Editing a nanobody against a Prevotella DUF4878 protein

The target, a DUF4878 domain-containing protein from unclassified Prevotella: MRNILFCAAFGLLAMGCSDKDPRDMAAEAAKAYYDSLMAGGYGFFVDGVYRSDSIPSSYRDQLVVNAKMYVYELKEEHNGVNDIRIVRSSADSVSKVTNVFLMLCFGDSVNEEIVVPMVEKDGKWLMK

The starting nanobody: QVQLVESGGGLVQAGDSLRLSCAASGRTFSIDRMAWFRQAPGKEREFVAAIRWSSGRTYYADSVRGRFTISKDNAKNTVNLRMNSLKSEDTAIYYCAAQEAGGPGIMSFILSAVYWGQGTQVTVSS

A model of the two together, with the target as the first chain:
Amino acid sequence: MRNILFCAAFGLLAMGCSDKDPRDMAAEAAKAYYDSLMAGGYGFFVDGVYRSDSIPSSYRDQLVVNAKMYVYELKEEHNGVNDIRIVRSSADSVSKVTNVFLMLCFGDSVNEEIVVPMVEKDGKWLMK
Amino acid sequence: QVQLVESGGGLVQAGDSLRLSCAASGRTFSIDRMAWFRQAPGKEREFVAAIRWSSGRTYYADSVRGRFTISKDNAKNTVNLRMNSLKSEDTAIYYCAAQEAGGPGIMSFILSAVYWGQGTQVTVSS
């Protein structure tokens, strides 16, 4: 049964389920949010923040403004961001948060590790 | 609660200079950054310049670097934008913004409260 259930050679072939580790999915999502932020996708980043309720469009616009200002400060202080690498991720079963560790590789050759807490809601990974 | 009032806008010719001022009042003790944004008709509001209140460090959009200078006057709780070598592309409503200090980290920065002025029109004729 295990071999048949897990794609054993005897033709358990139709169960091509997604077998991505949720920690890897969370890490890919966190990297995508931050890559988009640094590339000017401020709305995508802001919409990736977990919220229990919807927010007014005027509040969302303010968060977009803040994201823009943050990126411009990075341009001045570190000459921007050259690369973002996934370092690791770890799930916390008590809080139901997956902590993704990203390395921000700045244009001035300084690196900074950040922690991005991630939660899954309705099939999407969001930043908490 | 923070109130922001811009002044100094007007109609000028290309190549001219203009100085905008933004006076902050109210509960300003938590403000750590003030900024200028601008919005031309039919376009999104874009960042122009910012100053970190605590350090005096300044930040500029590439389109204005070298032409515009942001500065602060601590005694008056004001921020100024000196705009030199104005171009028709600089025509916009200029908005002052003030951002509260947040905790450490990106998310605290992005979630910090922002206050806006009502804007002042700058028109640069060619």

The site is mostly helical. The binder's CDR3 loop rests on a hydrophobic patch that includes target Tyr34, Phe45 and Tyr70, its framework covers target Val65 and Met69, and its arginines face target Glu73, Glu76 and Glu77. Numbering is sequential along each chain, with no antibody scheme.

None of these binders was made or tested; structures and outcomes alike are computed. Each design is compared with the template, the best design so far.

1. Binder Val114, in CDR3, only grazes target Gln62 and Asn66. Would V114F hurt binding? Prediction: No, likely no real effect, and the template stays. Phe114 lies against target Gln62, Asn66 and Met69 and makes a backbone hydrogen bond to Gln62. Binder Phe37 loses Met69, so gain and loss may cancel.

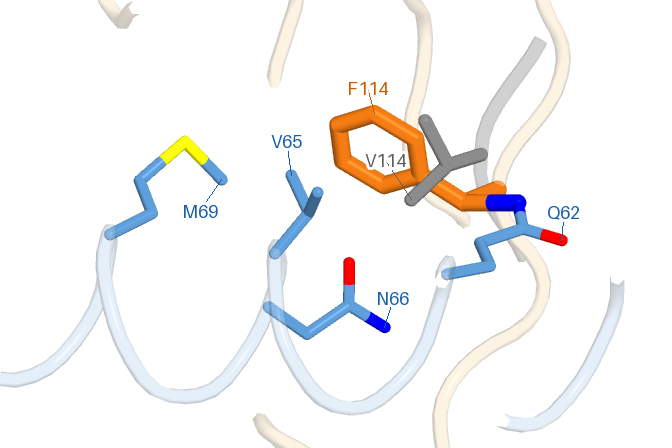
V114F beside target Gln62, Val65, Asn66 and Met69, with the old side chain gray, the new one orange and the target's residues blue. Throughout, dashed lines are the polar contacts of just the one model drawn; the text follows the consensus of the predictions, so the two can differ.

2. Binder Thr58, in CDR2, brushes target Glu76. Could T58A give a tighter hold? Prediction: Yes, a tighter hold, making this the template. Ala58 has no lasting contact with the target, so the contacts don't explain the gain.

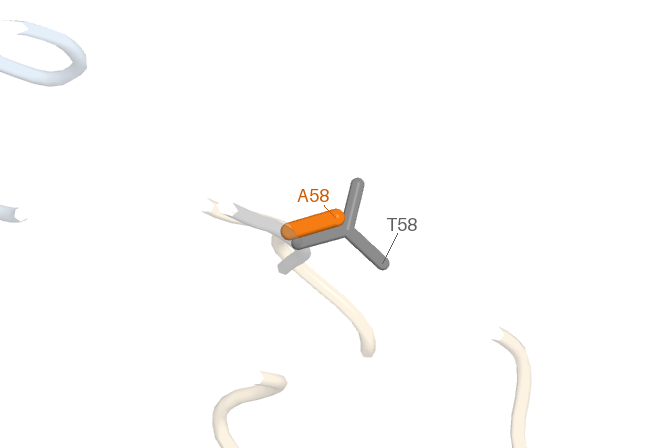
T58A, with no target residue near enough to draw.

3. In CDR3, Ser112 makes a backbone hydrogen bond to target Asn66, while Ala113 has no regular partner. Can I order S112A with A113R without losing binding? Prediction: Yes, binding should improve, and both edits carry forward. Ala112 keeps the bond, Arg113 skims target Gln62, and binder Val114 gains a backbone hydrogen bond to Gln62. The loop may sit better, but neither edit can be credited alone.

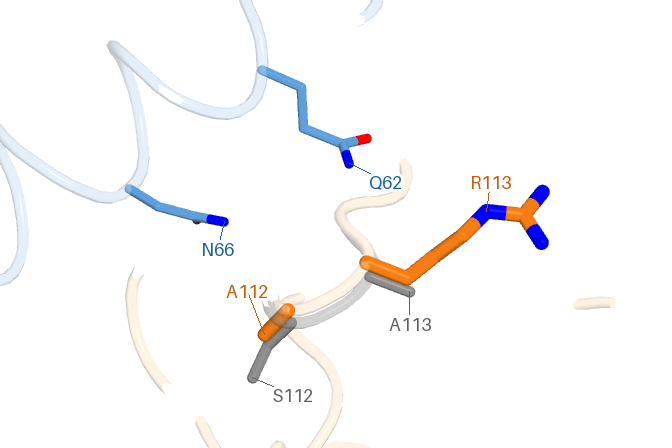
S112A and A113R with target Gln62 and Asn66.

4. Binder Val114 now rests on target Gln62 as well as bonding to it. Could V114P boost affinity? Prediction: No, it likely reduces binding, so valine stays. Pro114 still touches Gln62 but loses the hydrogen bond, plausibly because proline has no backbone NH. The salt bridge from binder Arg33 to target Glu73 also goes.

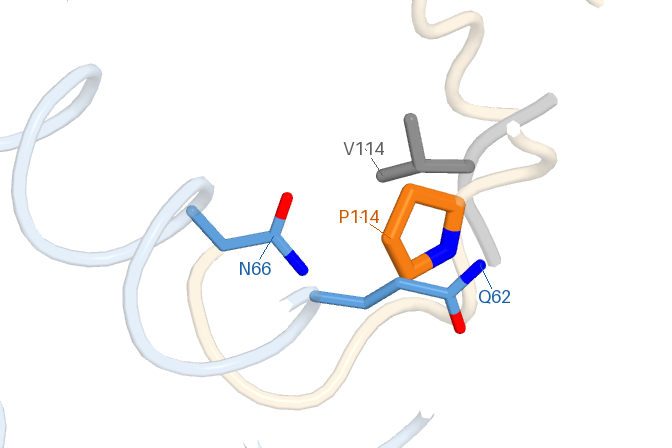
V114P with target Gln62 and Asn66.

5. Binder Phe109, in CDR3, lies across target Asn66, Met69, Tyr70 and Glu73. Would F109E hurt how the binder sticks? Prediction: Yes, it is expected to hurt. Glu109 gives up that packing and puts a negative charge near target Glu73, and both probably cost binding.

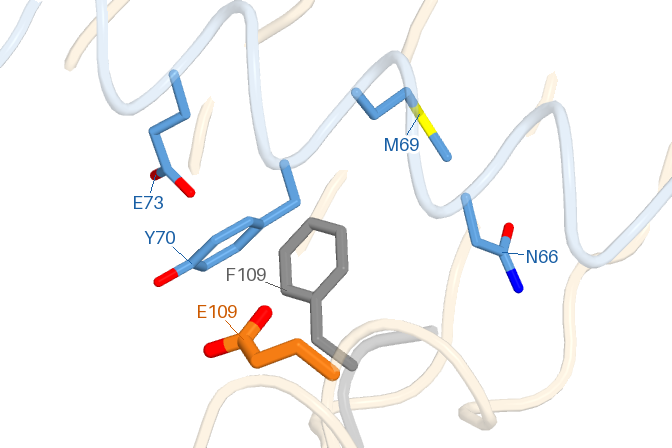
F109E with target Asn66, Met69, Tyr70 and Glu73.

6. The template keeps Phe109 on that stretch of target helix. Could F109V tighten the hold? Prediction: No, a looser hold. Val109 reaches only target Tyr70. Being hydrophobic seems insufficient here, as a short, branched side chain cannot cover the surface a ring does.

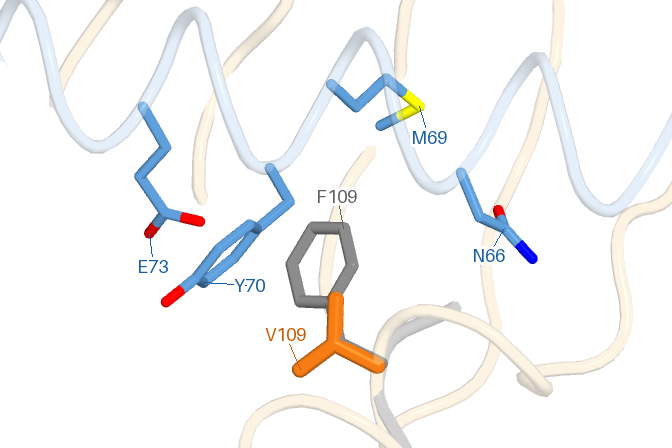
F109V with target Asn66, Met69, Tyr70 and Glu73.

7. Binder Ala50, in CDR2, sits against target Met69. Can I order A50Y without worrying about binding? Prediction: No, binding likely drops. Tyr50 keeps Met69 and hydrogen-bonds to target Glu73, but other contacts disappear, including a salt bridge from binder Arg52 to target Glu77. The large ring may crowd its neighbours.

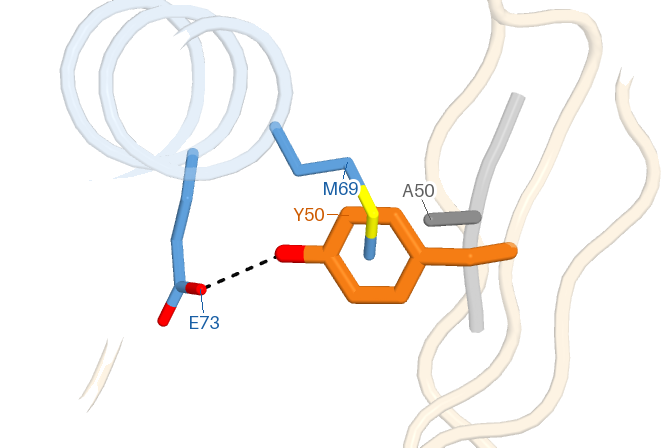
A50Y with target Met69 and Glu73.

8. Binder Phe109 covers target Asn66, Met69, Tyr70 and Glu73, and binder Val114 holds target Gln62. Could F109I with V114Y boost affinity? Prediction: No, binding likely falls sharply. Tyr114 hydrogen-bonds to Gln62 and Asn66, but Ile109 retains only Tyr70. Lost ring packing probably contributes, as with F109V, though the edits' shares cannot be separated.

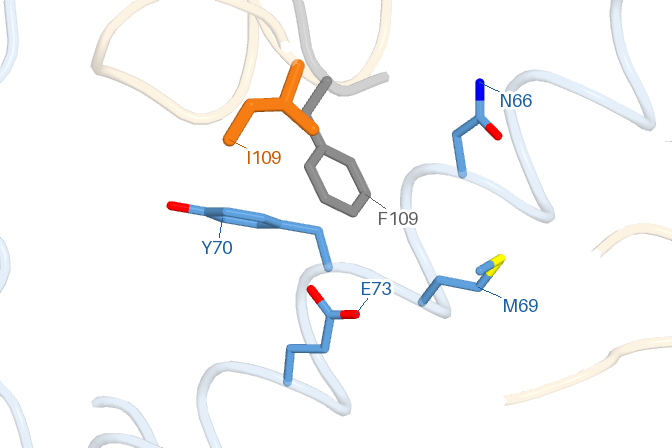
F109I with target Asn66, Met69, Tyr70 and Glu73.

9. Binder Ile110, in CDR3, nestles against target Phe45 and Ala67, with a backbone hydrogen bond to target Asn66. Would I110N hurt binding? Prediction: Yes, badly. The modelled complex is too uncertain to read new contacts from. A likely reason is that a polar amide fares poorly in a hydrophobic spot, where it must shed its water.

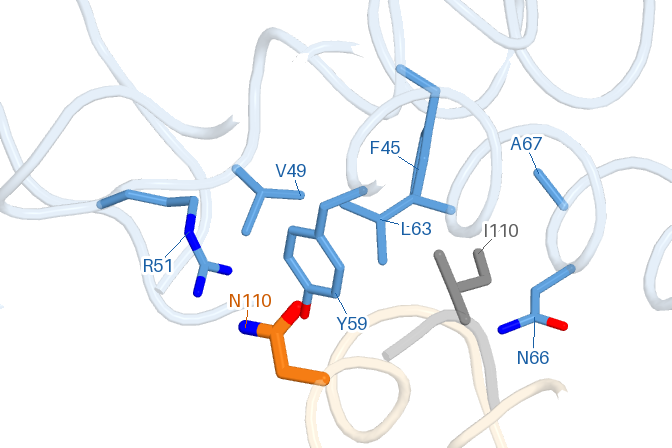
I110N laid onto the template's pose, with target Phe45, Leu63, Asn66 and Ala67 among the residues drawn.

10. Binder Arg113 makes only glancing contact with target Gln62. Could R113K give a tighter hold? Prediction: No, the hold stays similar, and the template keeps arginine. Lys113 touches Gln62 just as lightly, which fits a charge-preserving swap at the edge of the interface.

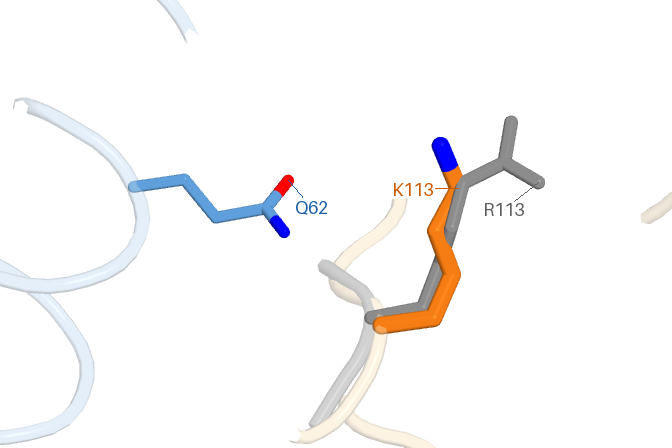
R113K with target Gln62.

11. In CDR3, Ile106 meets target Tyr34, Tyr70 and Ile114, while binder Ile110 meets target Phe45 and Ala67. Can I safely order I106V with I110V? Prediction: No, binding likely drops. Val106 loses target Ile114, and Val110 loses target Phe45. Each side chain is a carbon smaller and probably fills the patch less well, though either could account for the drop.

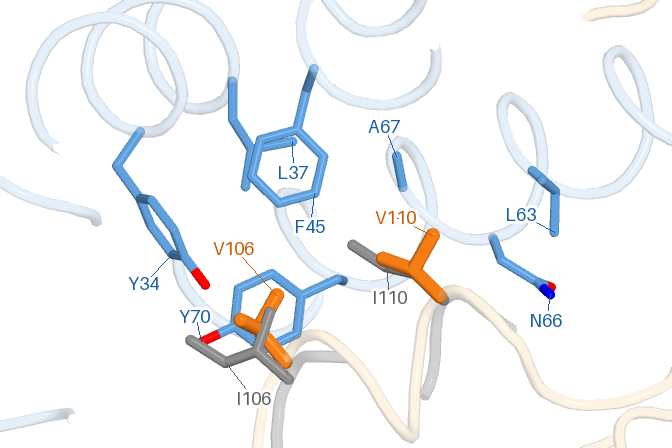
I106V and I110V with target Tyr34, Phe45, Ala67, Tyr70 and their neighbours.

12. Binder Tyr59, in CDR2, lies along target Glu73, Glu76 and Glu77, hydrogen-bonding to the last. Could Y59H boost affinity? Prediction: No, binding likely stays level, so tyrosine remains. His59 covers the same glutamates without the hydrogen bond, suggesting that the bond adds little.

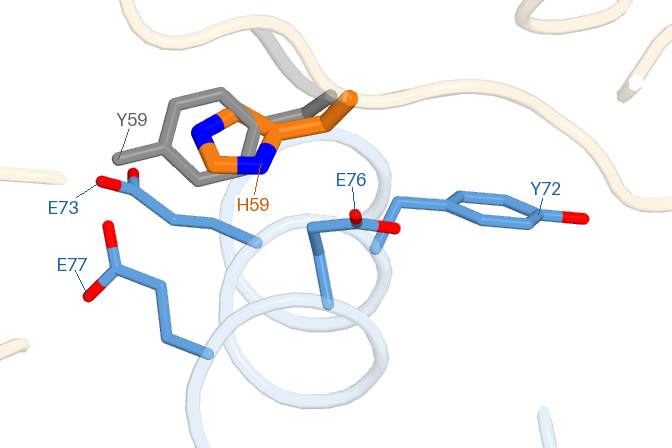
Y59H with target Tyr72, Glu73, Glu76 and Glu77.

13. Binder Met107, in CDR3, reaches target Phe45, Val49 and Met127. Would M107L hurt how the binder sticks? Prediction: Yes, it should weaken binding. Leu107 keeps only Phe45. Methionine's long, flexible chain seems to fit a space that branched leucine cannot fully reach.

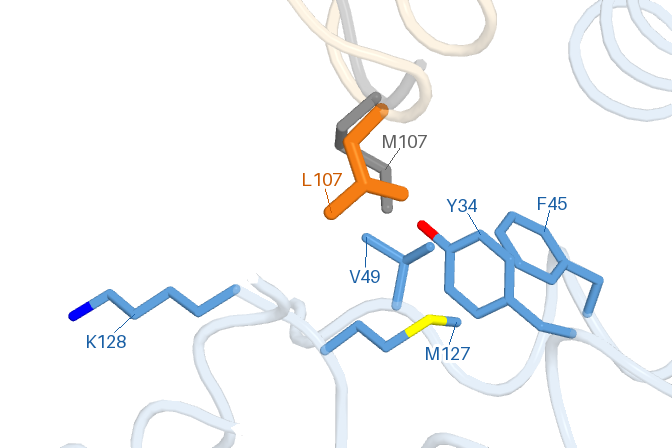
M107L with target Tyr34, Phe45, Val49, Met127 and Lys128.

14. Binder Phe109 spans target Asn66, Met69, Tyr70 and Glu73, and binder Arg113 grazes target Gln62. Could F109Y with R113L tighten the hold? Prediction: No, a looser hold. Tyr109 keeps the packing and adds a hydrogen bond to Glu73, but binder Leu113 and Val114 both lose touch with Gln62. That loss may outweigh the new bond, though neither edit can be blamed alone.

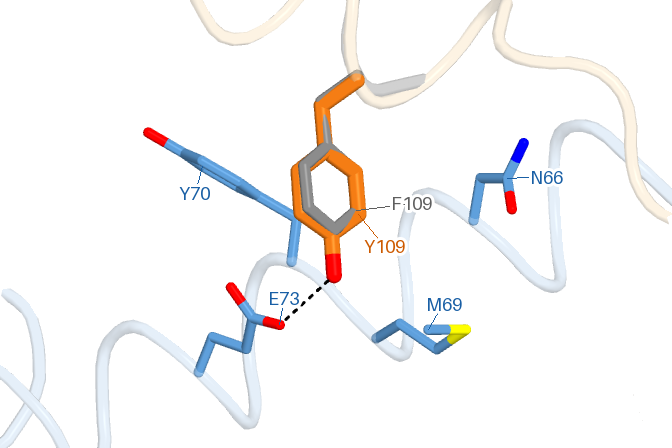
F109Y with target Asn66, Met69, Tyr70 and Glu73.

15. Binder Ile106 contacts target Tyr34, Tyr70 and Ile114, and binder Met107 contacts target Phe45, Val49 and Met127. Can I order I106L with M107F without losing binding? Prediction: No, binding likely drops steeply. Leu106 trades Ile114 for Phe45, Phe107 misses Val49, and binder Val114 loses its backbone bond to target Gln62. Together, the new shapes may unsettle the loop even though both are hydrophobic.

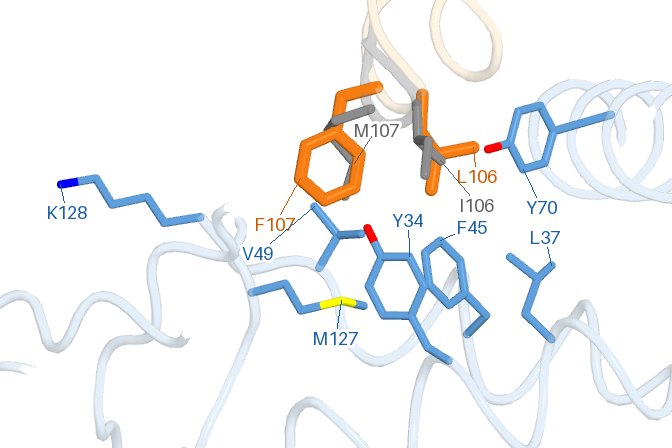
I106L and M107F with target Tyr34, Phe45, Val49, Tyr70, Met127 and their neighbours.

16. Binder Ala35, in CDR1, scarcely reaches target Met69. Could A35R boost affinity? Prediction: Yes, likely by a large margin, and this becomes the template. Arg35 lies against Met69 and forms a salt bridge with target Glu73, while binder Tyr59 and Tyr60 gain contacts with target Tyr72. A few contacts go elsewhere, but arginine seems well matched here, offering a hydrocarbon stem to the methionine and a positive tip to the glutamate.

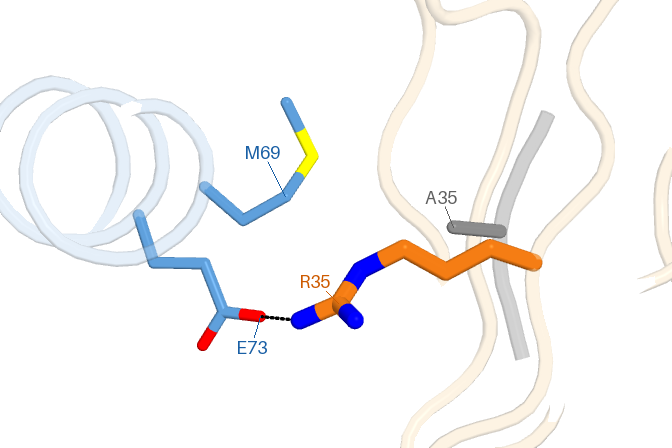
A35R with target Met69 and Glu73.

The best design carries A35R, T58A, S112A and A113R. Its interface is modelled with confidence, and it is predicted to bind far better than the starting nanobody.

Its sequence: QVQLVESGGGLVQAGDSLRLSCAASGRTFSIDRMRWFRQAPGKEREFVAAIRWSSGRAYYADSVRGRFTISKDNAKNTVNLRMNSLKSEDTAIYYCAAQEAGGPGIMSFILARVYWGQGTQVTVSS

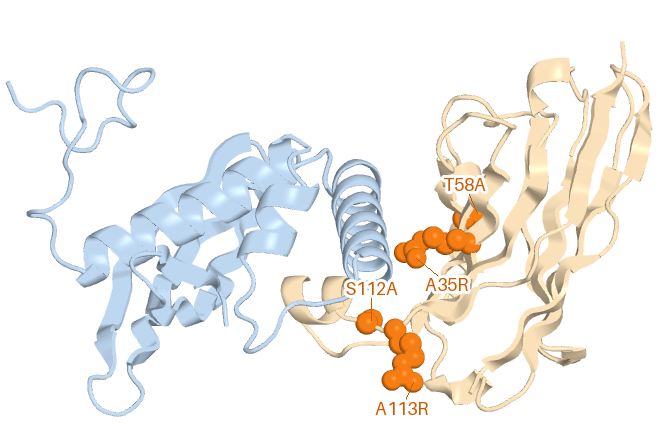
The final complex, with the target pale blue, the binder pale orange and side chains that differ from the start as orange spheres.

What does this target want from a binder? On the hydrophobic patch, the predictions favor a closely fitted CDR3: isoleucines at 106 and 110, a flexible methionine at 107 and a phenylalanine ring at 109. Next to these, they favor Ala112 and Arg113 as a pair, with the backbone at binder positions 110 and 112 hydrogen-bonding to target Asn66.

Toward the acidic end of the site, they favor positive charge with reach, especially binder Arg35, which joins binder Arg33 at target Glu73. Binder Arg57 and Arg65 pair with target Glu77 and Glu76 respectively, and framework Phe37 and Phe47 cover target Met69. Alanine is preferred to threonine at binder position 58, while His59, Lys113 and Phe114 each appear tolerated in the binder.

The predictions argue against shrinking or reshaping the hydrophobic CDR3 side chains, and against an acid at binder position 109, a polar residue at 110, a bulky ring at 50 or proline at 114. An extra hydrogen bond is no guarantee of better predicted binding when existing contacts are lost along the way.